Client: The target is an ATPase from the TACK group, possibly just one domain of it: MVVRDEEHILVEVKSSVSRGDVYEFWRIGRLYERVEGVKPRLAIVSPYVDGEAKKAADRLGIEAYTDIV

The starting binder is a nanobody, numbered sequentially along its chain: QVQLVESGGGLVQAGGSLKVSCAASGRTFILIAMAWFRQAPGKEREFVSGIMVDGDTEYADSVKGRFTISRDNTKNTVSLQMDSLKPEDTAVYYCAADLDYTSDKIDESDMDYWGQGTQVTVSS

The predicted pose of the binder on its target:
């Protein structure tokens, strides 16, 4: 978890990301919002995000950064 | 502690329409997958339709084009609009939900919660 100024950002770092991983991360963001009272930005950092995971992330408003090596 | 309650079942003439709904209670989290299954007398329970938290949908071939699934994530509800109903659609319709989801499709064995079912009868 990373907090920067007044912006709450949750970051998930994984070697690979499936659609299920995206859904689980999204649910963690919902829990965070309930506990902290602030809707966080959600970001995934992984060199590999499969096609179904990318679609799910886009639909759920989760940022995906895959060009890190 | 999730309870699923179906409603909207009943008797309808062939060619008619019916909407069944399912409400989830007792949880503060949105369910990742919600789905409808059905079981006709003497048959195995079969997948009808499902919808993911991101809005992605899936339909059995036998209902595609006739049934429309939708969900309201704010209320944790799922609905199934059934049009052009046939006698073969007669069954008990079960609402099901999966808290976690890791596969490429909705599968009966992955469902964590099940409703009691609502009867849909299509007469000729």
């Amino acid at each position: 978890m990373v907090v920067r100024d007044e912006e709450h950002i949750l970051v998930e770092v994984k070697s690979s990301v499936s659609r299920g991983d995206v859904y689980e991360f999204w649910r963690i963001g919902r829990l965070y919002e309930r506990v902290e009272g602030v809707k966080p930005r959600l970001a995934i950092v992984s060199p590999y995000v499969d096609g179904e995971a990318k679609k799910a992330a886009d639909r759920l408003g989760i940022e995906a950064y895959t060009d890190i090596v | 502690q999730v309870q699923l309650v179906e409603s909207g079942g009943g008797l309808v003439q062939a060619g008619g329409s019916l909407k069944v709904s399912c409400a989830a209670s007792g949880r503060t989290f949105i369910l990742i997958a919600m789905a409808w299954f059905r079981q006709a007398p003497g048959k195995e329970r079969e997948f009808v339709s499902g919808i993911m938290v991101d809005g992605d949908t899936e339909y059995a071939d036998s209902v595609k084009g006739r049934f429309t699934i939708s969900r309201d994530n704010t209320k944790n509800t799922v609905s199934l609009q059934m049009d052009s109903l046939k006698p073969e659609d007669t069954a008990v319709y079960y609402c099901a939900a999966d808290l976690d989801y890791t596969s490429d499709k909705i599968d009966e064995s992955d469902m964590d919660y099940w409703g009691q079912g609502t009867q849909v009868t299509v007469s000729s």

Which site are we looking at?

Consultant: A helical surface made of target R19, G20, Y23, E24, W26, R27, R30, R34, A56, R59 and L60. The starting nanobody has no reliable pose on the target. All structures and outcomes here come from computation, not measurement. Each design is compared with the best so far, the working design.

Client: What does I32K in CDR1 do?

Consultant: It ranks about the same and is not kept. With either isoleucine or lysine, the placement is too uncertain to assign contacts.

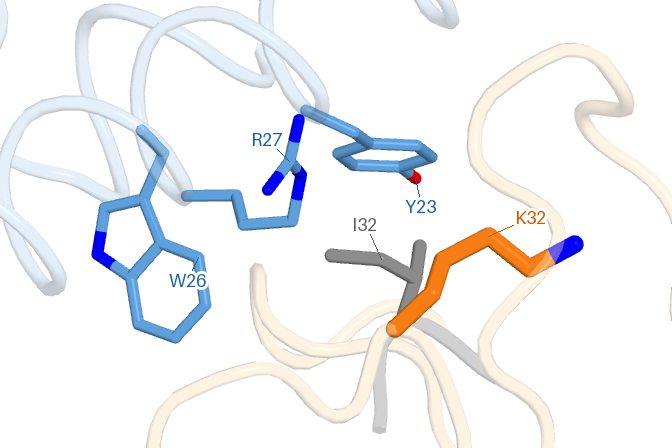
I32K near target Y23, W26 and R27, with the old side chain gray, the new one orange and target residues blue. The close-ups each come from a single predicted structure, whose polar contacts are dashed; the description keeps to bonds found in a majority of the models.

Client: And I32Y?

Consultant: Tyrosine ranks worse. The pose stays unsettled, so contacts cannot say why.

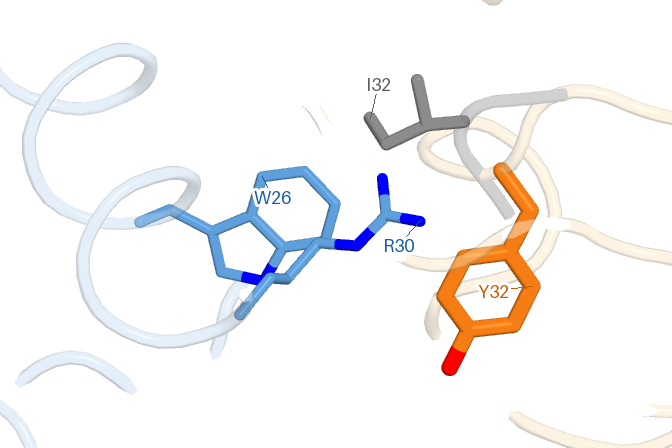
I32Y near target W26 and R30, with the old binder overlaid on the new pose.

Client: What about M52L and D54F in CDR2, with D104G in CDR3?

Consultant: The set is computed to be unfavorable. It removes two negative charges, but with no dependable pose and three simultaneous substitutions, the cause is unclear.

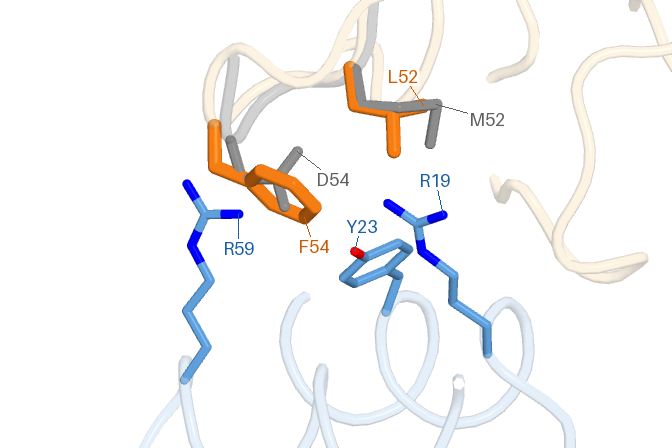
D54F and M52L near target R19, Y23 and R59, with the old binder overlaid on the new pose.

Client: How does I30D in CDR1 fare?

Consultant: It ranks far better and becomes the working design. A confident pose appears, with the aspartate lying against target R27 and forming a salt bridge to it. A carboxylate suits this arginine-rich surface and probably anchors the loop as isoleucine cannot.

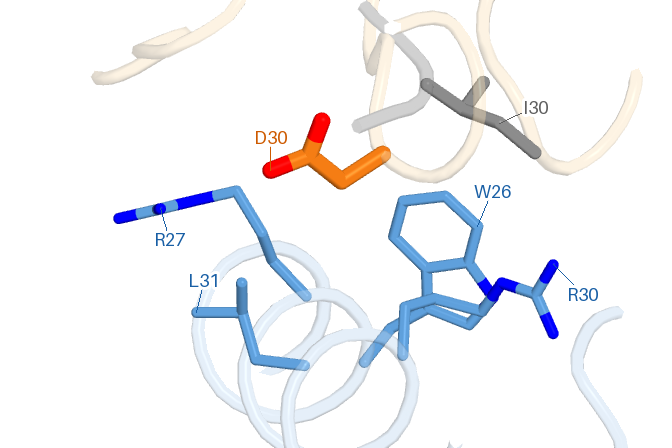
I30D with target W26, R27, R30 and L31.

Client: And Y101F in CDR3?

Consultant: That ranks worse, so tyrosine stays. It hydrogen-bonds to target R19 and rests on Y23. Phenylalanine touches both but has no hydroxyl, and the missing hydrogen bond may be the cost.

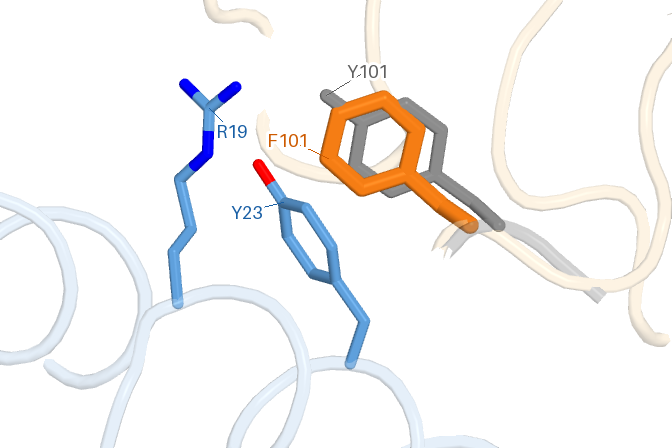
Y101F with target R19 and Y23.

Client: Suppose we combine I32T, D56N and Y101G, one in each CDR?

Consultant: The combination ranks far worse, and the pose becomes unreliable. In the working design, binder I32 packs against target Y23, W26 and R27, binder D56 pairs with R19 and R59, and binder Y101 engages R19 and Y23. Losing hydrophobic bulk, a charge and a ring together may simply remove too much.

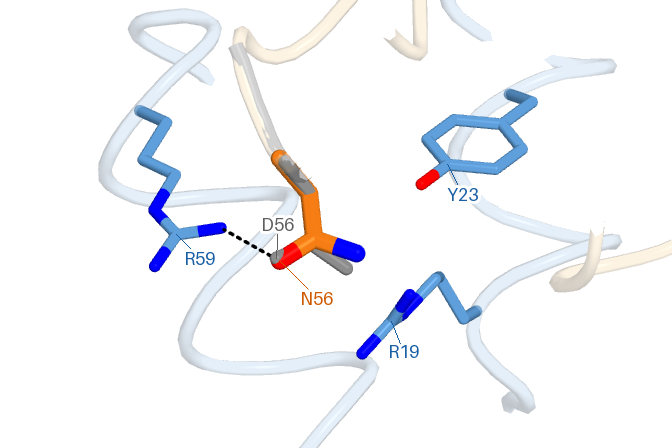
D56N with target R19, Y23 and R59.

Client: What comes of D104E in CDR3?

Consultant: It is computed to be unfavorable. Binder D104 has a backbone hydrogen bond with target R19, whereas glutamate only grazes that residue. The charge is unchanged, so the longer side chain may disturb the local fit.

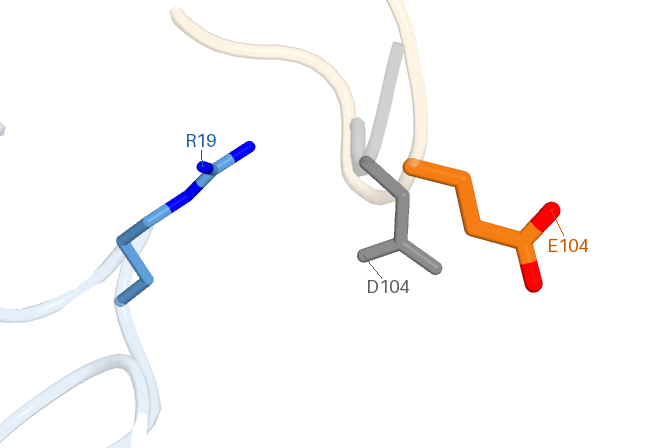
D104E with target R19.

Client: How about I32M in CDR1, with L99T and Y101L in CDR3?

Consultant: This design ranks far worse. It has no trustworthy pose, and it replaces binder I32 on the target's aromatic patch, L99 brushing target R27, and Y101 at target R19 and Y23. Side-chain shape may matter as well as hydrophobicity, though no one substitution can be blamed.

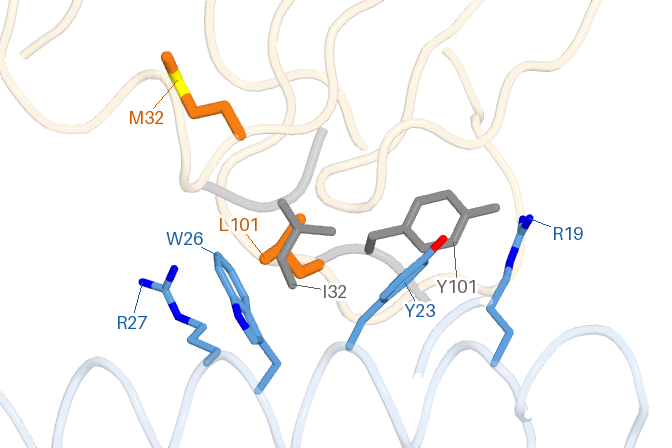
Y101L and I32M with target R19, Y23, W26 and R27.

Client: And F29D, D56L and Y101F, across the three CDRs?

Consultant: Together they rank better, and all three enter the working design. Binder position 29 keeps its backbone hydrogen bond to target R30 but trades packing on R30, L31 and R34 for salt bridges to R30 and R34. Binder D30 also reaches target R34.

Leucine at 56 lies against target R19, giving up the aspartate's bridges to R19 and R59 but also its likely repulsion from E52. Binder F101 just skims target G20 and E24. Since Y101F alone ranks worse in the earlier setting, it may be a passenger.

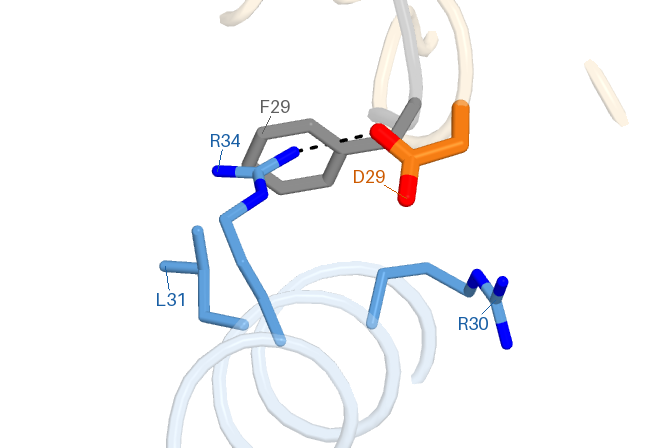
F29D with target R30, L31 and R34.

Client: What does M52L in CDR2 do by itself?

Consultant: The ranking is essentially unchanged, so methionine stays. Both side chains rest on target Y23. Binder E58 gains a salt bridge to target R19, while binder D54 loses touch with target A56.

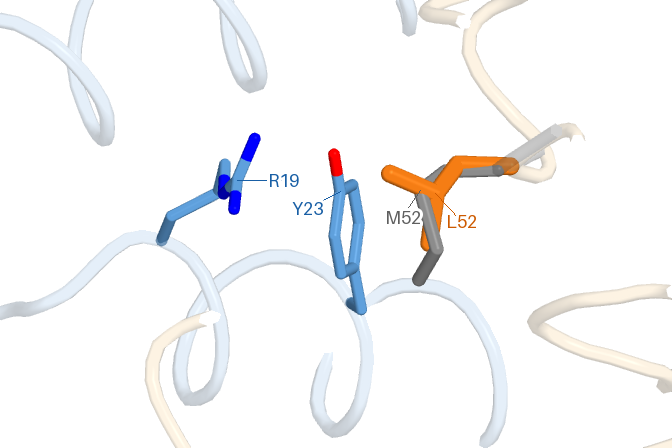
M52L with target R19 and Y23.

Client: And D98S in CDR3?

Consultant: It is computed to be favorable and is carried forward. Neither residue touches the target consistently, so the effect is presumably indirect. Binder F101 now packs against target R19, and binder L99 loses a backbone hydrogen bond to target R27, which suggests the loop settles differently.

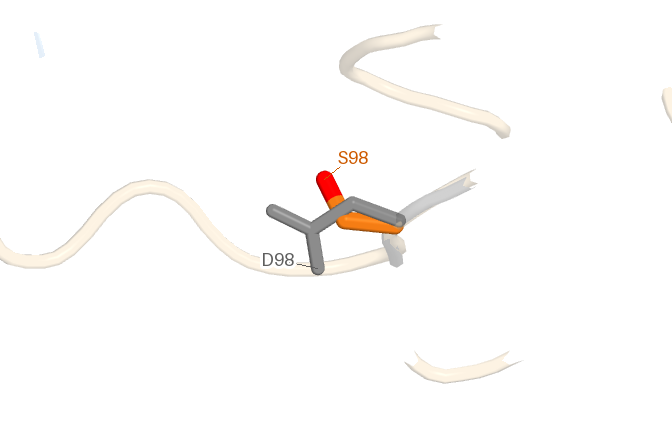
D98S, with no target residue near enough to draw.

Client: What happens with D29F, the starting residue in CDR1?

Consultant: The reversal ranks worse. Phenylalanine keeps the backbone hydrogen bond and packs against target R30, L31 and R34, but the salt bridges to R30 and R34 go, as do a few contacts elsewhere. This isolates position 29, where charge pairing appears more valuable than aromatic packing.

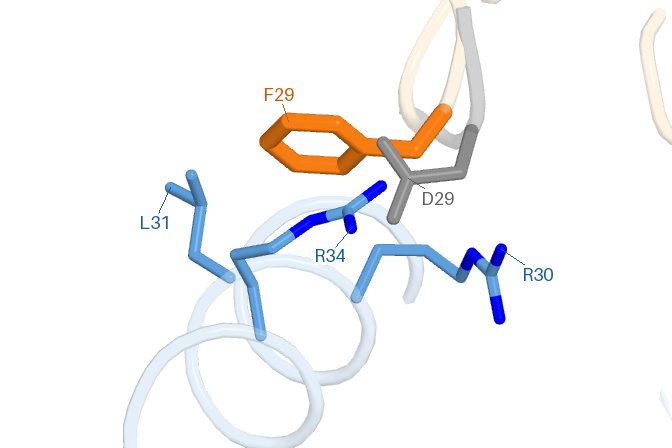
D29F with target R30, L31 and R34.

Client: What about R27E in the binder's CDR1?

Consultant: It is computed to be strongly unfavorable. Binder R27 lies against target R34 despite their like charges, yet glutamate finds no lasting partner. The salt bridges from binder D29 to target R34 and from binder D30 to target R27 also vanish. The arginine may hold its acidic neighbors in position, which a third acid could upset.

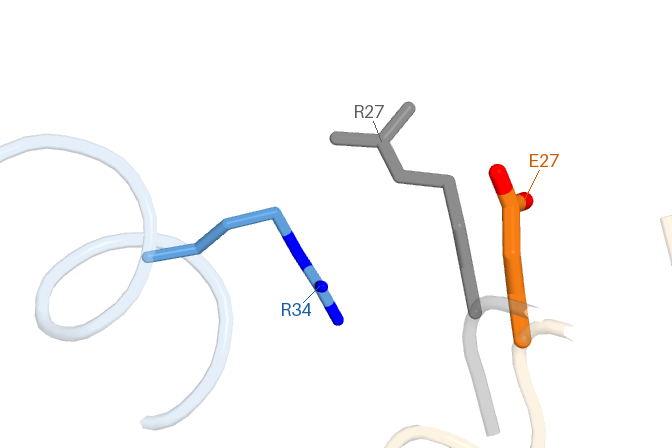
Binder R27E with target R34.

Client: And D29F and D30I in CDR1, with L56D in CDR2?

Consultant: Restoring those three starting residues ranks far worse. Binder F29 touches only target L31, while I30 packs on target W26 and makes a backbone hydrogen bond to R27. Both positions lose their salt bridges. Binder D56 swaps packing on target R19 for bridges to R19 and R59, again near E52, and binder D100 pairs with target R27. These pairs apparently cannot replace those of CDR1.

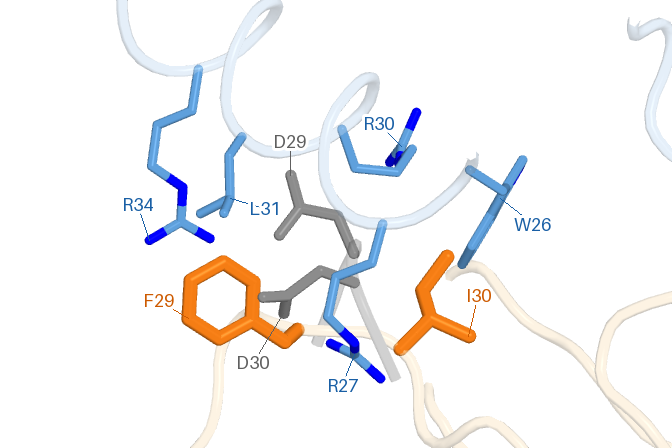
D30I and D29F with target W26, R27, R30, L31 and R34.

Client: How does M52L fare on the current working design?

Consultant: Here it ranks better and is kept. Leucine, like methionine, sits on target Y23, but binder L56 shifts from target R19 to R59, and binder D104 gains a salt bridge to R19. Serine at 98 is the only sequence difference from the previous M52L design, so the benefit seems to depend on context.

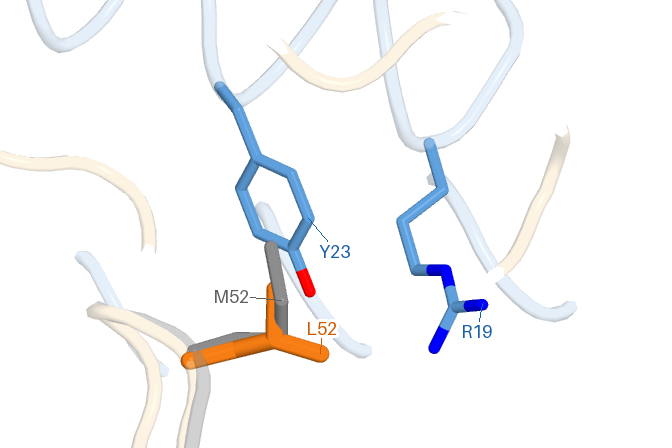
M52L with target R19 and Y23.

Client: What of L99Y in CDR3?

Consultant: It is computed to be roughly neutral, and leucine stays. Either side chain packs against target R27, so the ring offers no evident advantage. Binder R27 and D100 also approach like charges, target R27 and E24 respectively.

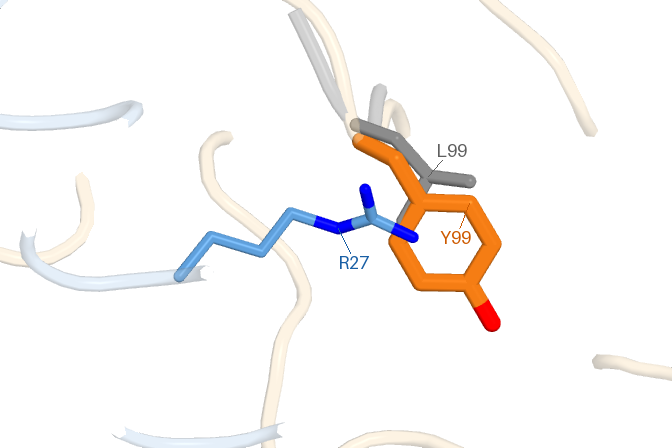
L99Y with target R27.

Client: And D29L and D30E in CDR1, with L56Q in CDR2?

Consultant: That design ranks far worse. Leucine at 29 keeps the backbone hydrogen bond but cannot form salt bridges. Glutamate at 30 still pairs with target R34 but no longer with R27. Glutamine at 56 stays on target R59 and hydrogen-bonds to R19, while binder D104 loses its bridge there. Weaker CDR1 charge pairing is a plausible cause, though the effects are not separated.

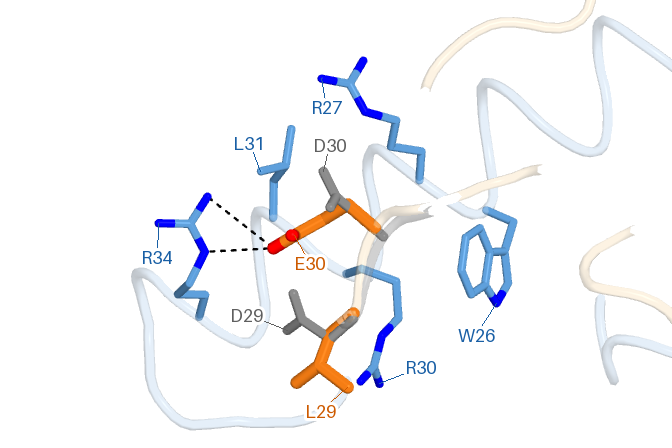
D30E and D29L with target W26, R27, R30, L31 and R34.

Client: How does F101H in CDR3 do?

Consultant: Histidine is computed to be unfavorable. Phenylalanine covers target R19, G20 and Y23, whereas the smaller, more polar ring reaches only Y23. Binder L56 also leaves target R59. The reduced packing probably explains the result.

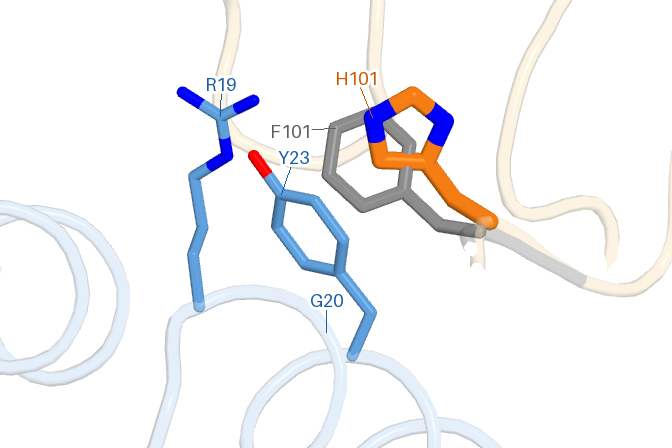
F101H with target R19, G20 and Y23.

Client: And V53I in CDR2?

Consultant: It ranks worse. Both residues contact target Y23, W26 and L60, so those contacts do not explain it. Binder L56 moves from target R59 to R19, hinting that the extra carbon nudges the loop.

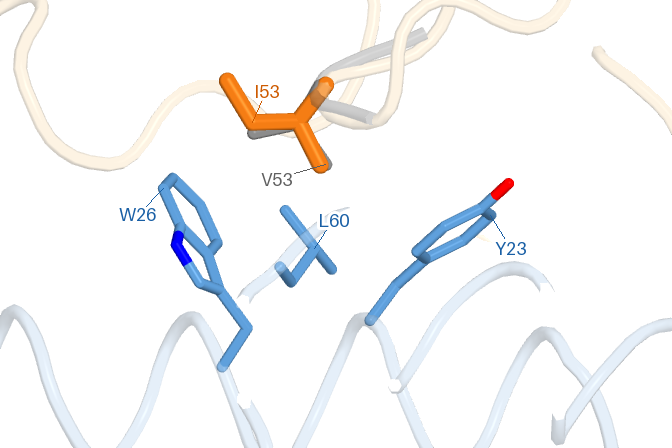
V53I with target Y23, W26 and L60.

Client: Which design is best overall?

Consultant: The one carrying F29D, I30D, M52L, D56L, D98S and Y101F. It ranks far better than the start and has a confident predicted interface, though real binding is unknown.

Its sequence is: QVQLVESGGGLVQAGGSLKVSCAASGRTDDLIAMAWFRQAPGKEREFVSGILVDGLTEYADSVKGRFTISRDNTKNTVSLQMDSLKPEDTAVYYCAASLDFTSDKIDESDMDYWGQGTQVTVSS

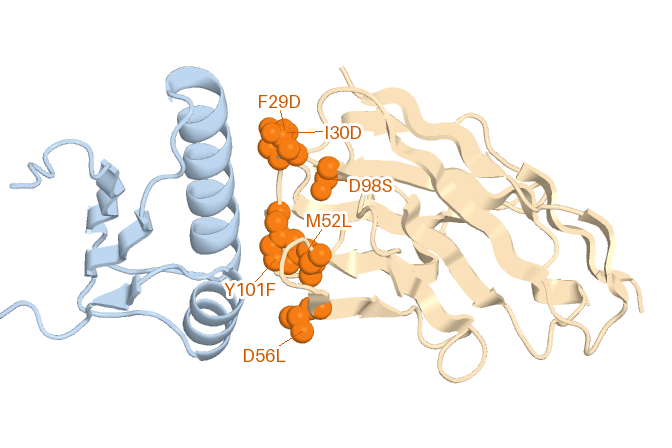
The whole final complex, with the target pale blue, the binder pale orange and side chains that differ from the start as orange spheres.

Client: So what does this target want from a binder?

Consultant: The predictions favor aspartates at binder positions 29 and 30, pairing with target R27, R30 and R34, with the binder's own R27 retained beside them. They favor aliphatic side chains, binder I32, L52 and V53, on the patch around target Y23 and W26, and a six-membered aromatic ring at 101 against target R19 and Y23. Binder D54 and D104 add salt bridges to target R59 and R19. Serine suits position 98, and 99 accepts leucine or tyrosine.

They argue against hydrophobic residues at 29 and 30, and against lengthening binder V53 or D104. Negative charge helps only where it fits: glutamate at binder position 27 is to be avoided, even on a surface this rich in arginine.